The target is a thiol:disulfide interchange protein from Gammaproteobacteria, one of a family that helps other proteins form disulfide bonds. The site is a stretch of helices and loops around its Cys-Pro-His-Cys motif, and the binder is a 117-residue nanobody.

Target sequence: MRLPLLTGLFALLLTTLAAQAEPWVELAQPQPTRDPAKVEVIEFFWYGCPHCYDAEPHVAAWRKKQPAAVEFIRVPAIFNQRWAVLGRAYYAMQQLKLGEDVHKALFEAIHRDRKNLNDEASLTEFFAGQGVPREKFREAFNSFDVDGKLGRANQMTRAYGLEGVPTFIVNGKYRIDGTSAGSEAGMFTALDQLVAKELKAAK

Starting nanobody: QVQLVESGGGLVQSGDSLRLSCTASGRIGDDYVMGWYRQAPGKRRELVADITASDNPYYADSVKGRFTISRDNTKDTVYLQMNSLKPEDTAVYYCNAASRSRALEYWGKGTQVTVSS

Co-folded model of the target and the binder:
Amino acid sequence: MRLPLLTGLFALLLTTLAAQAEPWVELAQPQPTRDPAKVEVIEFFWYGCPHCYDAEPHVAAWRKKQPAAVEFIRVPAIFNQRWAVLGRAYYAMQQLKLGEDVHKALFEAIHRDRKNLNDEASLTEFFAGQGVPREKFREAFNSFDVDGKLGRANQMTRAYGLEGVPTFIVNGKYRIDGTSAGSEAGMFTALDQLVAKELKAAK
Amino acid sequence: QVQLVESGGGLVQSGDSLRLSCTASGRIGDDYVMGWYRQAPGKRRELVADITASDNPYYADSVKGRFTISRDNTKDTVYLQMNSLKPEDTAVYYCNAASRSRALEYWGKGTQVTVSS
Repeated sequence: MRLPLLTGLFALLLTTLAAQAEPWVELAQPQPTRDPAKVEVIEFFWYGCPHCYDAEPHVAAWRKKQPAAVEFIRVPAIFNQRWAVLGRAYYAMQQLKLGEDVHKALFEAIHRDRKNLNDEASLTEFFAGQGVPREKFREAFNSFDVDGKLGRANQMTRAYGLEGVPTFIVNGKYRIDGTSAGSEAGMFTALDQLVAKELKAAK
Repeated sequence: QVQLVESGGGLVQSGDSLRLSCTASGRIGDDYVMGWYRQAPGKRRELVADITASDNPYYADSVKGRFTISRDNTKDTVYLQMNSLKPEDTAVYYCNAASRSRALEYWGKGTQVTVSS
């Protein structure tokens, strides 16, 4: 018995007809933005995430290209207590008015230098190395203001339906992550497309 | 679906040691932090210790110096060596595996540790 060769060719043709999916998810419940005159871009991140660390130079380059009509905001994602510790450090940095160099240094300390910066004591020593007096860091880290911001970040992590990081939210309407965009490069391509779309809609 | 199975709990006296182990039924990748939470009666579940695939541990202040966490990536197993146990360490201890980049988490069913005075 000889099977016909034509059945194998038909199966191969079916594998080439995959539907194109959008590289983002439109949120079922759009969220308000801080300034309605601007296109808001939120990066949700975690200092402990290797993908967030790898994305940092590309975020920096992308930010430099944006017009004044685009507002960029970082929010630490809070999926559990381990994430919350580094989220608290981020808001302590903001209260102490520490800039991009310290933000980069914290990522490098964790991923390049392989330091275990997962508690108040180790973070206090890291920031002392950045020139922050230990008591000033402890005061900020444990402050009511930082507590409030951490609580809002936890709420936002739920409200935007985050499944991982890095994740971008565009204008409170669209979510971009590695799942939707397929890759880091795909995320920045999708981000550029959505920002351009939202700038145009604002006229 | 990954299942986490704890062993090594029991009843001991103050000052004793116990060693907990937790094995995943499937492959845990290097993206996951593995560790232990505990819940005492009437209290919230709290993180005790965890460890990355690259041997970077974290310890809660209440257990530093007494507990040691370790991980065997070839066996998808995490261990908690608990020395100098106190009655305050009495709790159900839960194994946890959590992704470092995604909201993916697995929990064990827990093992009882009871420390009598």

Residues are numbered sequentially along each chain, not by an antibody scheme. All structures and binding effects here are computed, and experiments would be needed to confirm them. Each step mutates the best design so far and is compared with it.

The Pro57Gln variant, in CDR2, is predicted to leave the binder about as able to bind the target as before. Neither version can be placed reliably on the target, so contacts offer no explanation. The starting design stays.

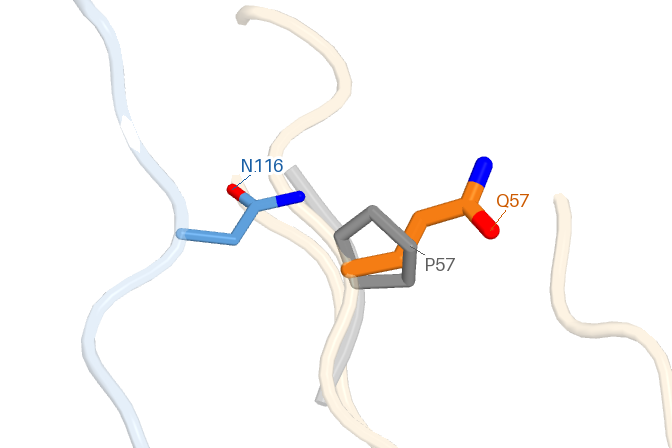
Pro57Gln near target Asn116, with the old side chain gray, the new one orange and target residues blue. Dashes in these pictures mark polar contacts in a single prediction; the text goes by what most predictions agree on, which may be fewer bonds.

Following Val33Ile in CDR1, predicted affinity increases. The binder now has a defined position, with Ile33 resting against target Arg82. The extra methylene may help it reach the target surface. Ile33 is carried forward.

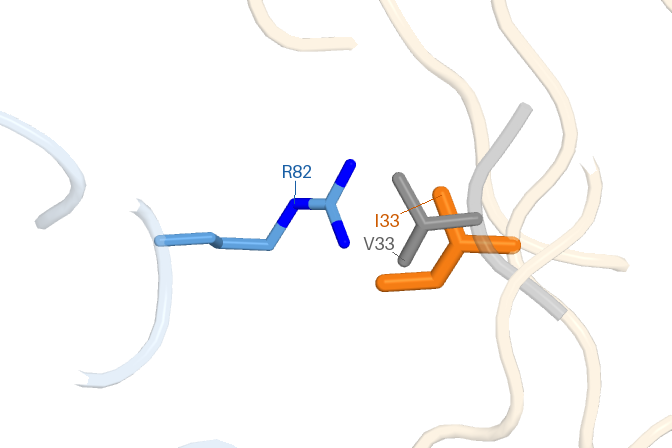
Val33Ile with target Arg82.

Given Asp50Ile in CDR2 and Ser99Gly in CDR3, the variant is expected to fall far short of the best design so far. Binder Asp50 forms a salt bridge with target Arg82, while Ser99 only grazes target Trp83. With both replaced, no reliable binding arrangement remains. Losing the charge pair is the likelier cause, though glycine could also loosen CDR3. Both mutations are dropped.

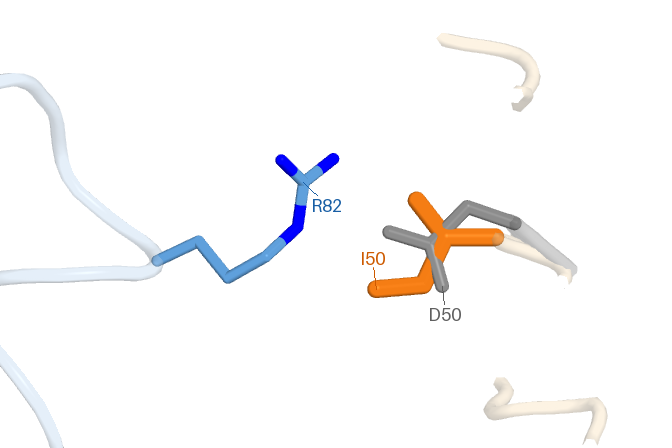
Asp50Ile with target Arg82, the variant laid onto the earlier design's pose.

The variant with Pro57Gly and the CDR3 mutation Arg100Met is predicted to be far better able to bind. Arg100 hydrogen-bonds to the backbone of target Gly48 and touches target Pro50. In a shifted pose, Met100 nestles among target Trp46, Cys49, Pro50 and Trp83 and bonds backbone to backbone with target Val165. This nonpolar patch plausibly suits methionine better than a charged side chain.

Gly57 may contribute too, since it keeps the backbone hydrogen bond to target Asn116 and also reaches target Asn118. Elsewhere, binder Asp31 gains a hydrogen bond to target His51, and Ile33 meets both target tryptophans. Binder Tyr37, Ser101 and Ala103 give up interactions with target Arg82, Val165 and Phe79, respectively. Both mutations are kept.

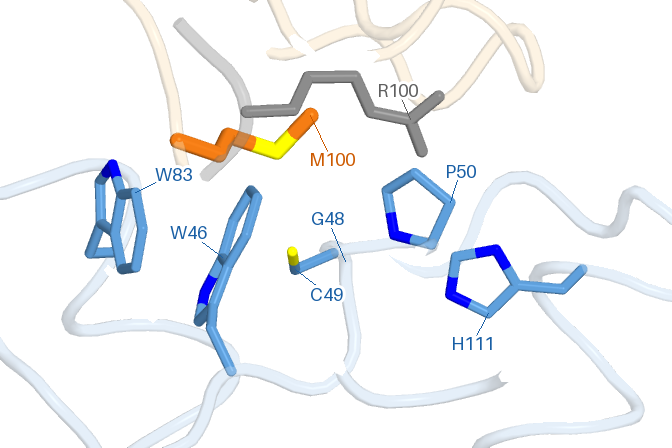
Arg100Met with target Trp46, Gly48, Cys49, Pro50, Trp83 and His111.

With Asp55Ser in CDR2 and Ser101Met in CDR3, computed affinity decreases. Asp55 has a salt bridge to target Arg114, whereas Ser55 merely brushes target Asn116. Ser101 lightly touches target His51 and the target's Glu163 to Val165 loop. Met101 leans on that histidine, which loses its hydrogen bond to binder Asp31. Either polar loss could outweigh the added packing, and neither mutation is kept.

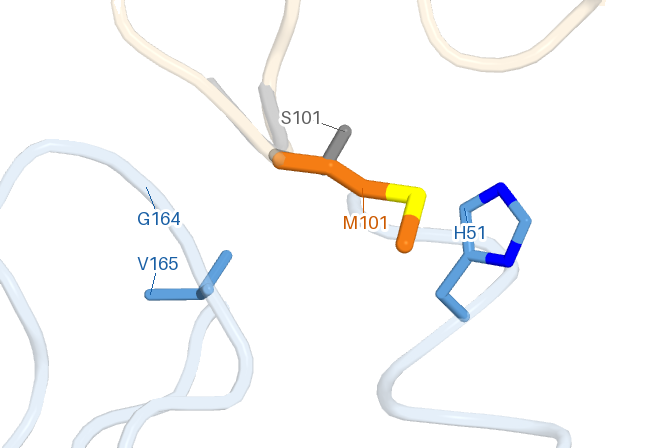
Ser101Met with target His51, Gly164 and Val165.

Given Asp31Asn in CDR1 and Asn56Tyr in CDR2, binding is expected to fall well below that of the best design so far. Asn31 still lies against target His51 but lacks the hydrogen bond that aspartate makes. Tyr56 keeps asparagine's bond to the backbone of target Leu117 and spreads across target Trp46, Leu86, Ile110 and nearby residues, but it loses the hydrogen bonds to target Arg82. Broader contact apparently does not repay the lost polar interactions. The pair is discarded.

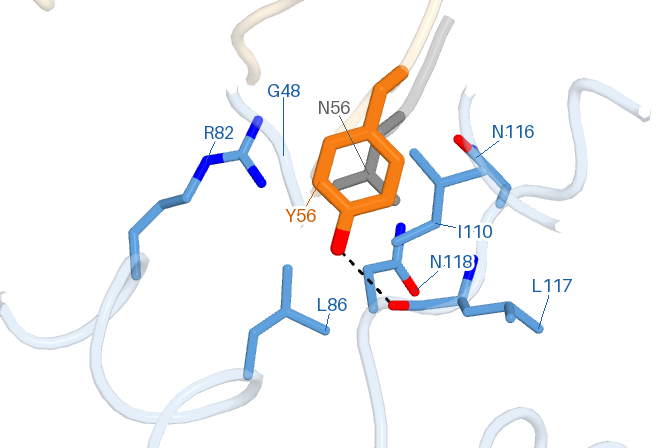
Asn56Tyr with target Gly48, Arg82, Leu86, Ile110, Asn116, Leu117 and Asn118.

Asp31Gln together with Tyr58Leu in CDR2 is predicted to leave the binder far less able to bind. Gln31 lets go of target His51 and only skims target Pro50. Tyr58 lies against target Arg82 and Val85, while Leu58 keeps the arginine and exchanges the valine for target Asn118. Binder Asn56 also loses a hydrogen bond to that arginine, and Ile33 and Met100 lose some nonpolar contact. The cost cannot be assigned to either mutation alone, and both are dropped.

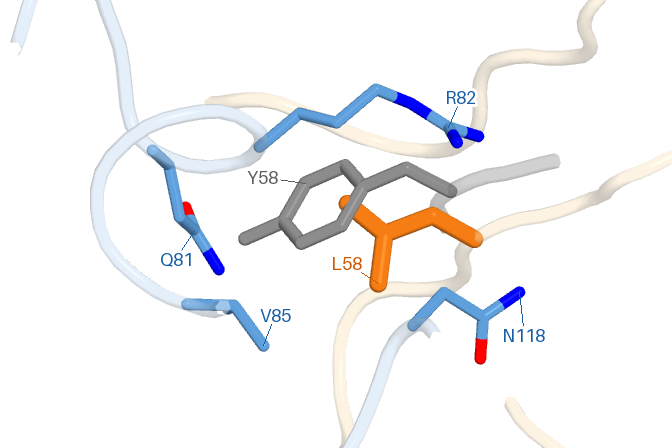
Tyr58Leu with target Gln81, Arg82, Val85 and Asn118.

Following Gly57Pro, which restores the starting residue, and Ala103Arg in CDR3, modelled affinity increases. Pro57 keeps the backbone bond to target Asn118 and rests against target Asn116 instead of hydrogen-bonding to it. Arg103, like alanine, touches target Glu163 and pairs with its backbone, while binder Ile33 loses target Trp83. The contacts do not clearly explain the gain, though proline may stiffen CDR2 and arginine may benefit from the nearby negative charge. Both are carried forward.

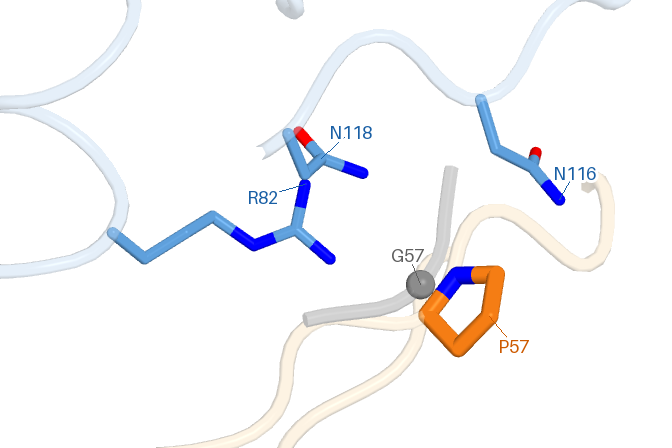
Gly57Pro with target Arg82, Asn116 and Asn118.

Given Asp55Glu and Pro57Tyr, the variant is expected to roughly equal the best design so far in binding. Asp55 by now only grazes target Asn116, and Glu55 does the same. Tyr57 keeps proline's contacts and adds a backbone bond to target Asn116, and binder Arg103 gains a salt bridge to target Glu163. These additions bring no clear predicted benefit, so the design stays as it is.

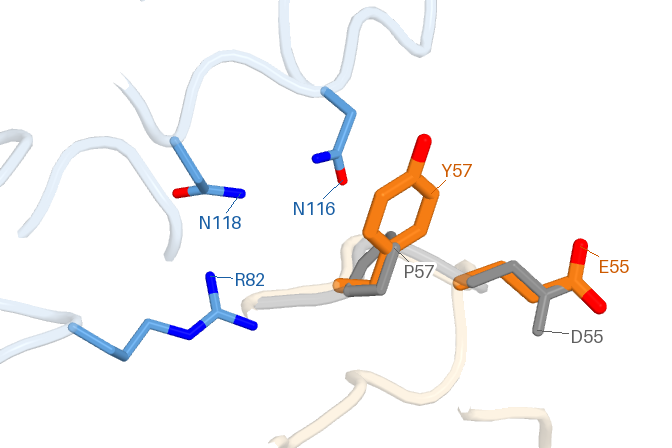
Pro57Tyr and Asp55Glu with target Arg82, Asn116 and Asn118.

The Asp31Thr and Tyr58Phe variant is predicted to be less able to bind. Thr31 loses the hydrogen bond to target His51 and finds no lasting partner. Phe58 keeps the ring against target Gln81 and Arg82 and adds target Val85. That points toward position 31, but binder Asn56 also loses a hydrogen bond to target Arg82, and framework Lys64 loses its salt bridge to target Asp119. Neither mutation is kept.

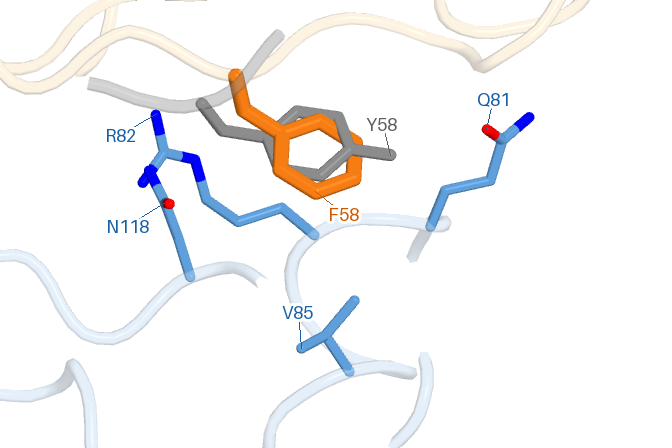
Tyr58Phe with target Gln81, Arg82, Val85 and Asn118.

Following Ile33Lys, predicted affinity decreases sharply. Ile33 sits against target Trp46, whereas lysine makes no stable contact. The pose shifts, breaking the hydrogen bonds from binder Asp31 to target His51 and from binder Tyr37 to target Asn80. A positive charge probably fits poorly beside this aromatic surface. Ile33 stays.

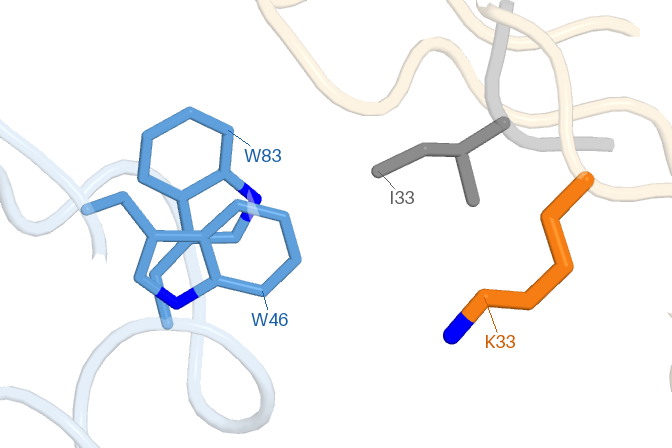
Ile33Lys with target Trp46 and Trp83.

Given Asp50Val alone, the variant is expected to bind far more weakly than the best design so far. Aspartate lies against target Arg82 and pairs with its charge, and with valine the binder can no longer be placed with confidence. This isolates binder position 50 and suggests that its salt bridge anchors the interface. Asp50 stays.

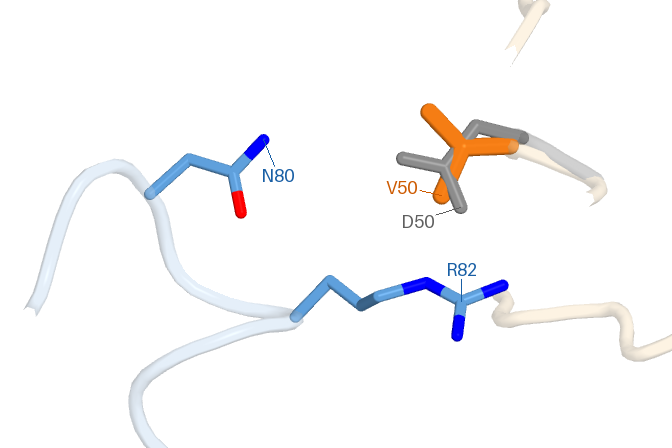
Asp50Val with target Asn80 and Arg82, the variant laid onto the earlier design's pose.

Asp50Ser with Tyr58Leu is predicted to leave the binder much less able to bind. Ser50 has no lasting contact, and Leu58 leaves target Gln81 and Arg82 for target Asn116. Hydrogen bonds from binder Asp31, Tyr37 and Asn56 also disappear. A small neutral polar group seems unable to replace the carboxylate, although the missing ring may share the blame. Both mutations are dropped.

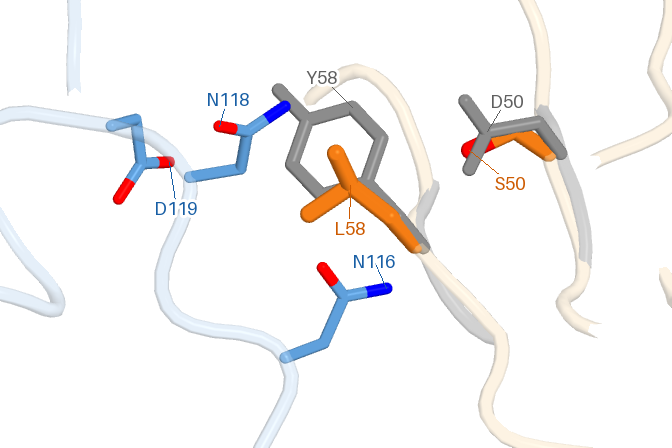
Tyr58Leu and Asp50Ser with target Asn116, Asn118 and Asp119, the old binder laid onto the new pose.

With Ile33Met and Tyr58Pro, computed affinity falls steeply. As the pose shifts, position 33 moves from target Trp46 to target Arg82, and position 58 moves from target Gln81 and Arg82 to target Asn116 and Asn118. The hydrogen bonds to target His51 and Asn80 are lost. Proline removes the aromatic ring and may distort the backbone, but its effect cannot be separated from methionine's. Neither is kept.

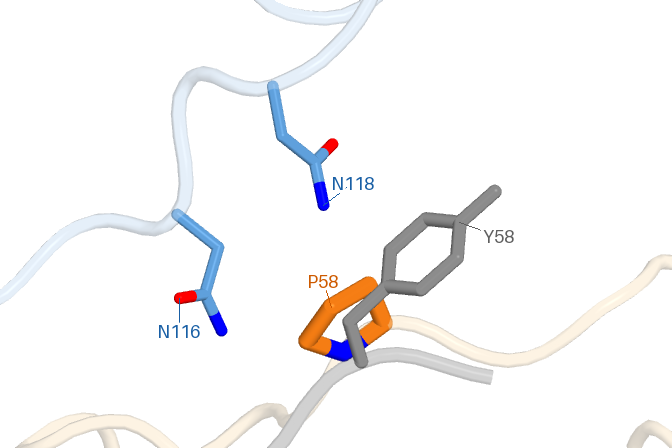
Tyr58Pro with target Asn116 and Asn118, the old binder laid onto the new pose.

Given Thr52Val in CDR2 and Arg103Gln, the variant is expected to fall far short of the best design so far. Thr52 hardly reaches target Arg82, while Val52 meets target Trp46 and binder Ile33 regains target Trp83. Gln103 keeps arginine's contacts with target Glu163. The contacts do not explain this loss, and both mutations are discarded.

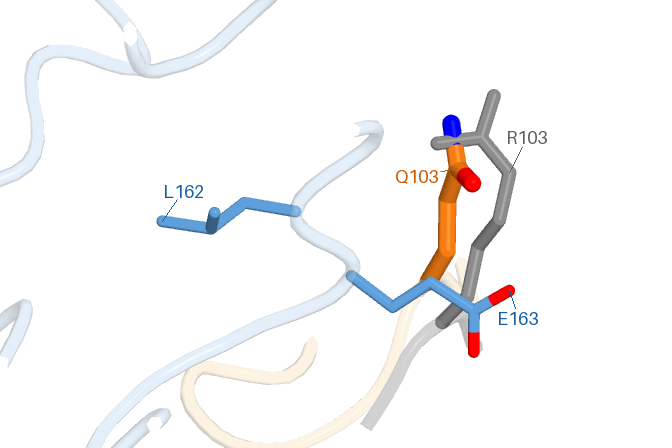
Arg103Gln with target Leu162 and Glu163.

The Asn56Lys and Tyr58Glu variant is predicted to be far less able to bind. Both original residues engage target Arg82, and neither replacement does. Lys56 turns to target Arg114, Lys115 and Asn116, while Glu58 hydrogen-bonds to target Asn118. The pose shifts, and binder Asp31, Ile33 and Tyr37 lose their earlier interactions. Even an added acid seems unable to make up for disturbing the fit around the arginine. The pair is dropped.

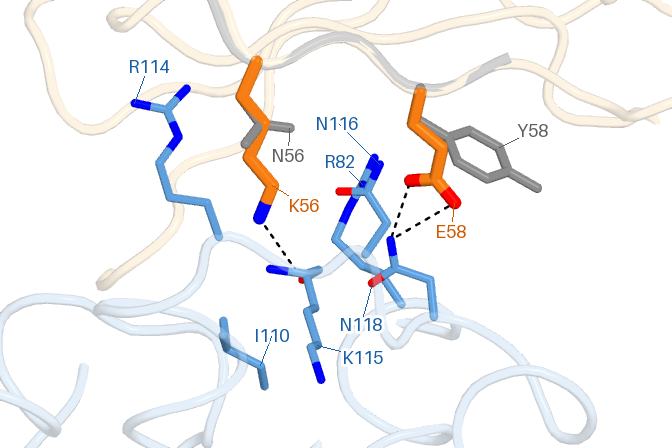
Asn56Lys and Tyr58Glu with target Arg82, Ile110, Arg114, Lys115, Asn116 and Asn118, the old binder laid onto the new pose.

Following Asn56Ser, predicted affinity is about maintained. Serine keeps the backbone hydrogen bond to target Arg82 and the bond to target Asn118. It loses asparagine's side-chain bond to the arginine, which therefore appears dispensable. With no clear gain, Asn56 stays.

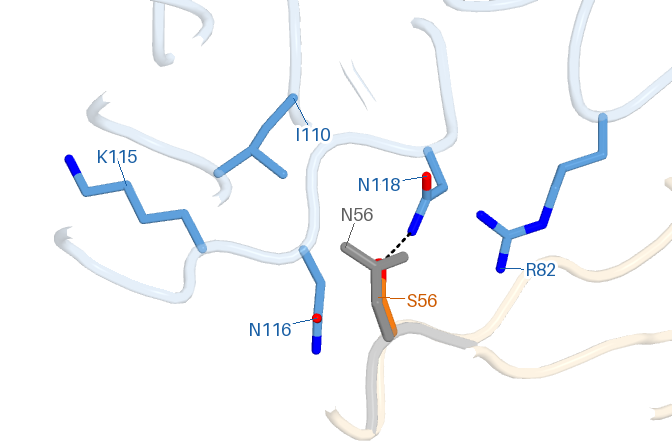
Asn56Ser with target Arg82, Ile110, Lys115, Asn116 and Asn118.

Given Asp50Ser and Pro57Leu, binding is expected to be far weaker than in the best design so far. The binder adopts a different pose, in which Ser50 hydrogen-bonds to target Gln155 and the salt bridge to target Arg82 is gone. Leu57 holds none of proline's contacts with target Asn116 and Asn118. The missing carboxylate is the likely cause, as in the other variants at binder position 50. Neither mutation is kept.

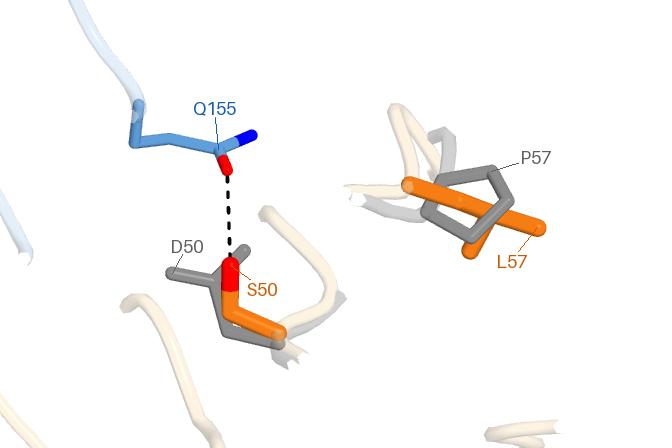
Asp50Ser and Pro57Leu with target Gln155, the old binder laid onto the new pose.

The best design overall comes from the Gly57Pro and Ala103Arg step and differs from the start by Val33Ile, Arg100Met and Ala103Arg. It has a confidently modelled interface and is predicted to bind far better than the starting nanobody.

Final sequence: QVQLVESGGGLVQSGDSLRLSCTASGRIGDDYIMGWYRQAPGKRRELVADITASDNPYYADSVKGRFTISRDNTKDTVYLQMNSLKPEDTAVYYCNAASMSRRLEYWGKGTQVTVSS

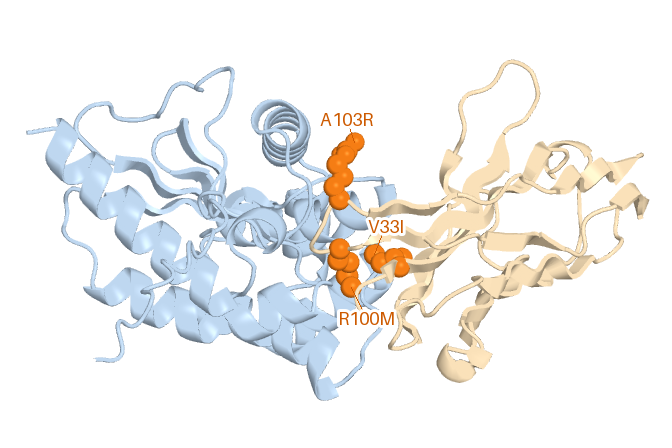
The whole final complex, with the target pale blue, the binder pale orange and the side chains that differ from the start as orange spheres.

The predictions favor a binder built around target Arg82, with aspartate at binder position 50 to pair with its charge and an aromatic ring at 58 to lie against it. A small polar residue at 56, asparagine or serine, links that arginine and target Asn118. Binder position 57 works largely through its backbone and seems more tolerant.

On the target's nonpolar patch of Trp46, Cys49 and Pro50, the predictions favor isoleucine at binder position 33 and methionine at 100. Around these, binder Asp31, Tyr37 and Lys64 make polar contacts with target His51, Asn80 and Asp119, respectively, and binder Arg103 lies along target Glu163. The preferences at 31, 58, 100 and 103 are less certain, because those positions change only in paired mutations.

The predictions argue against neutral replacements for binder Asp50, lysine at 33, large side chains at 56 and loss of the aromatic ring at 58. They also give no support to adding contact at the expense of the polar links to target Arg82 and His51.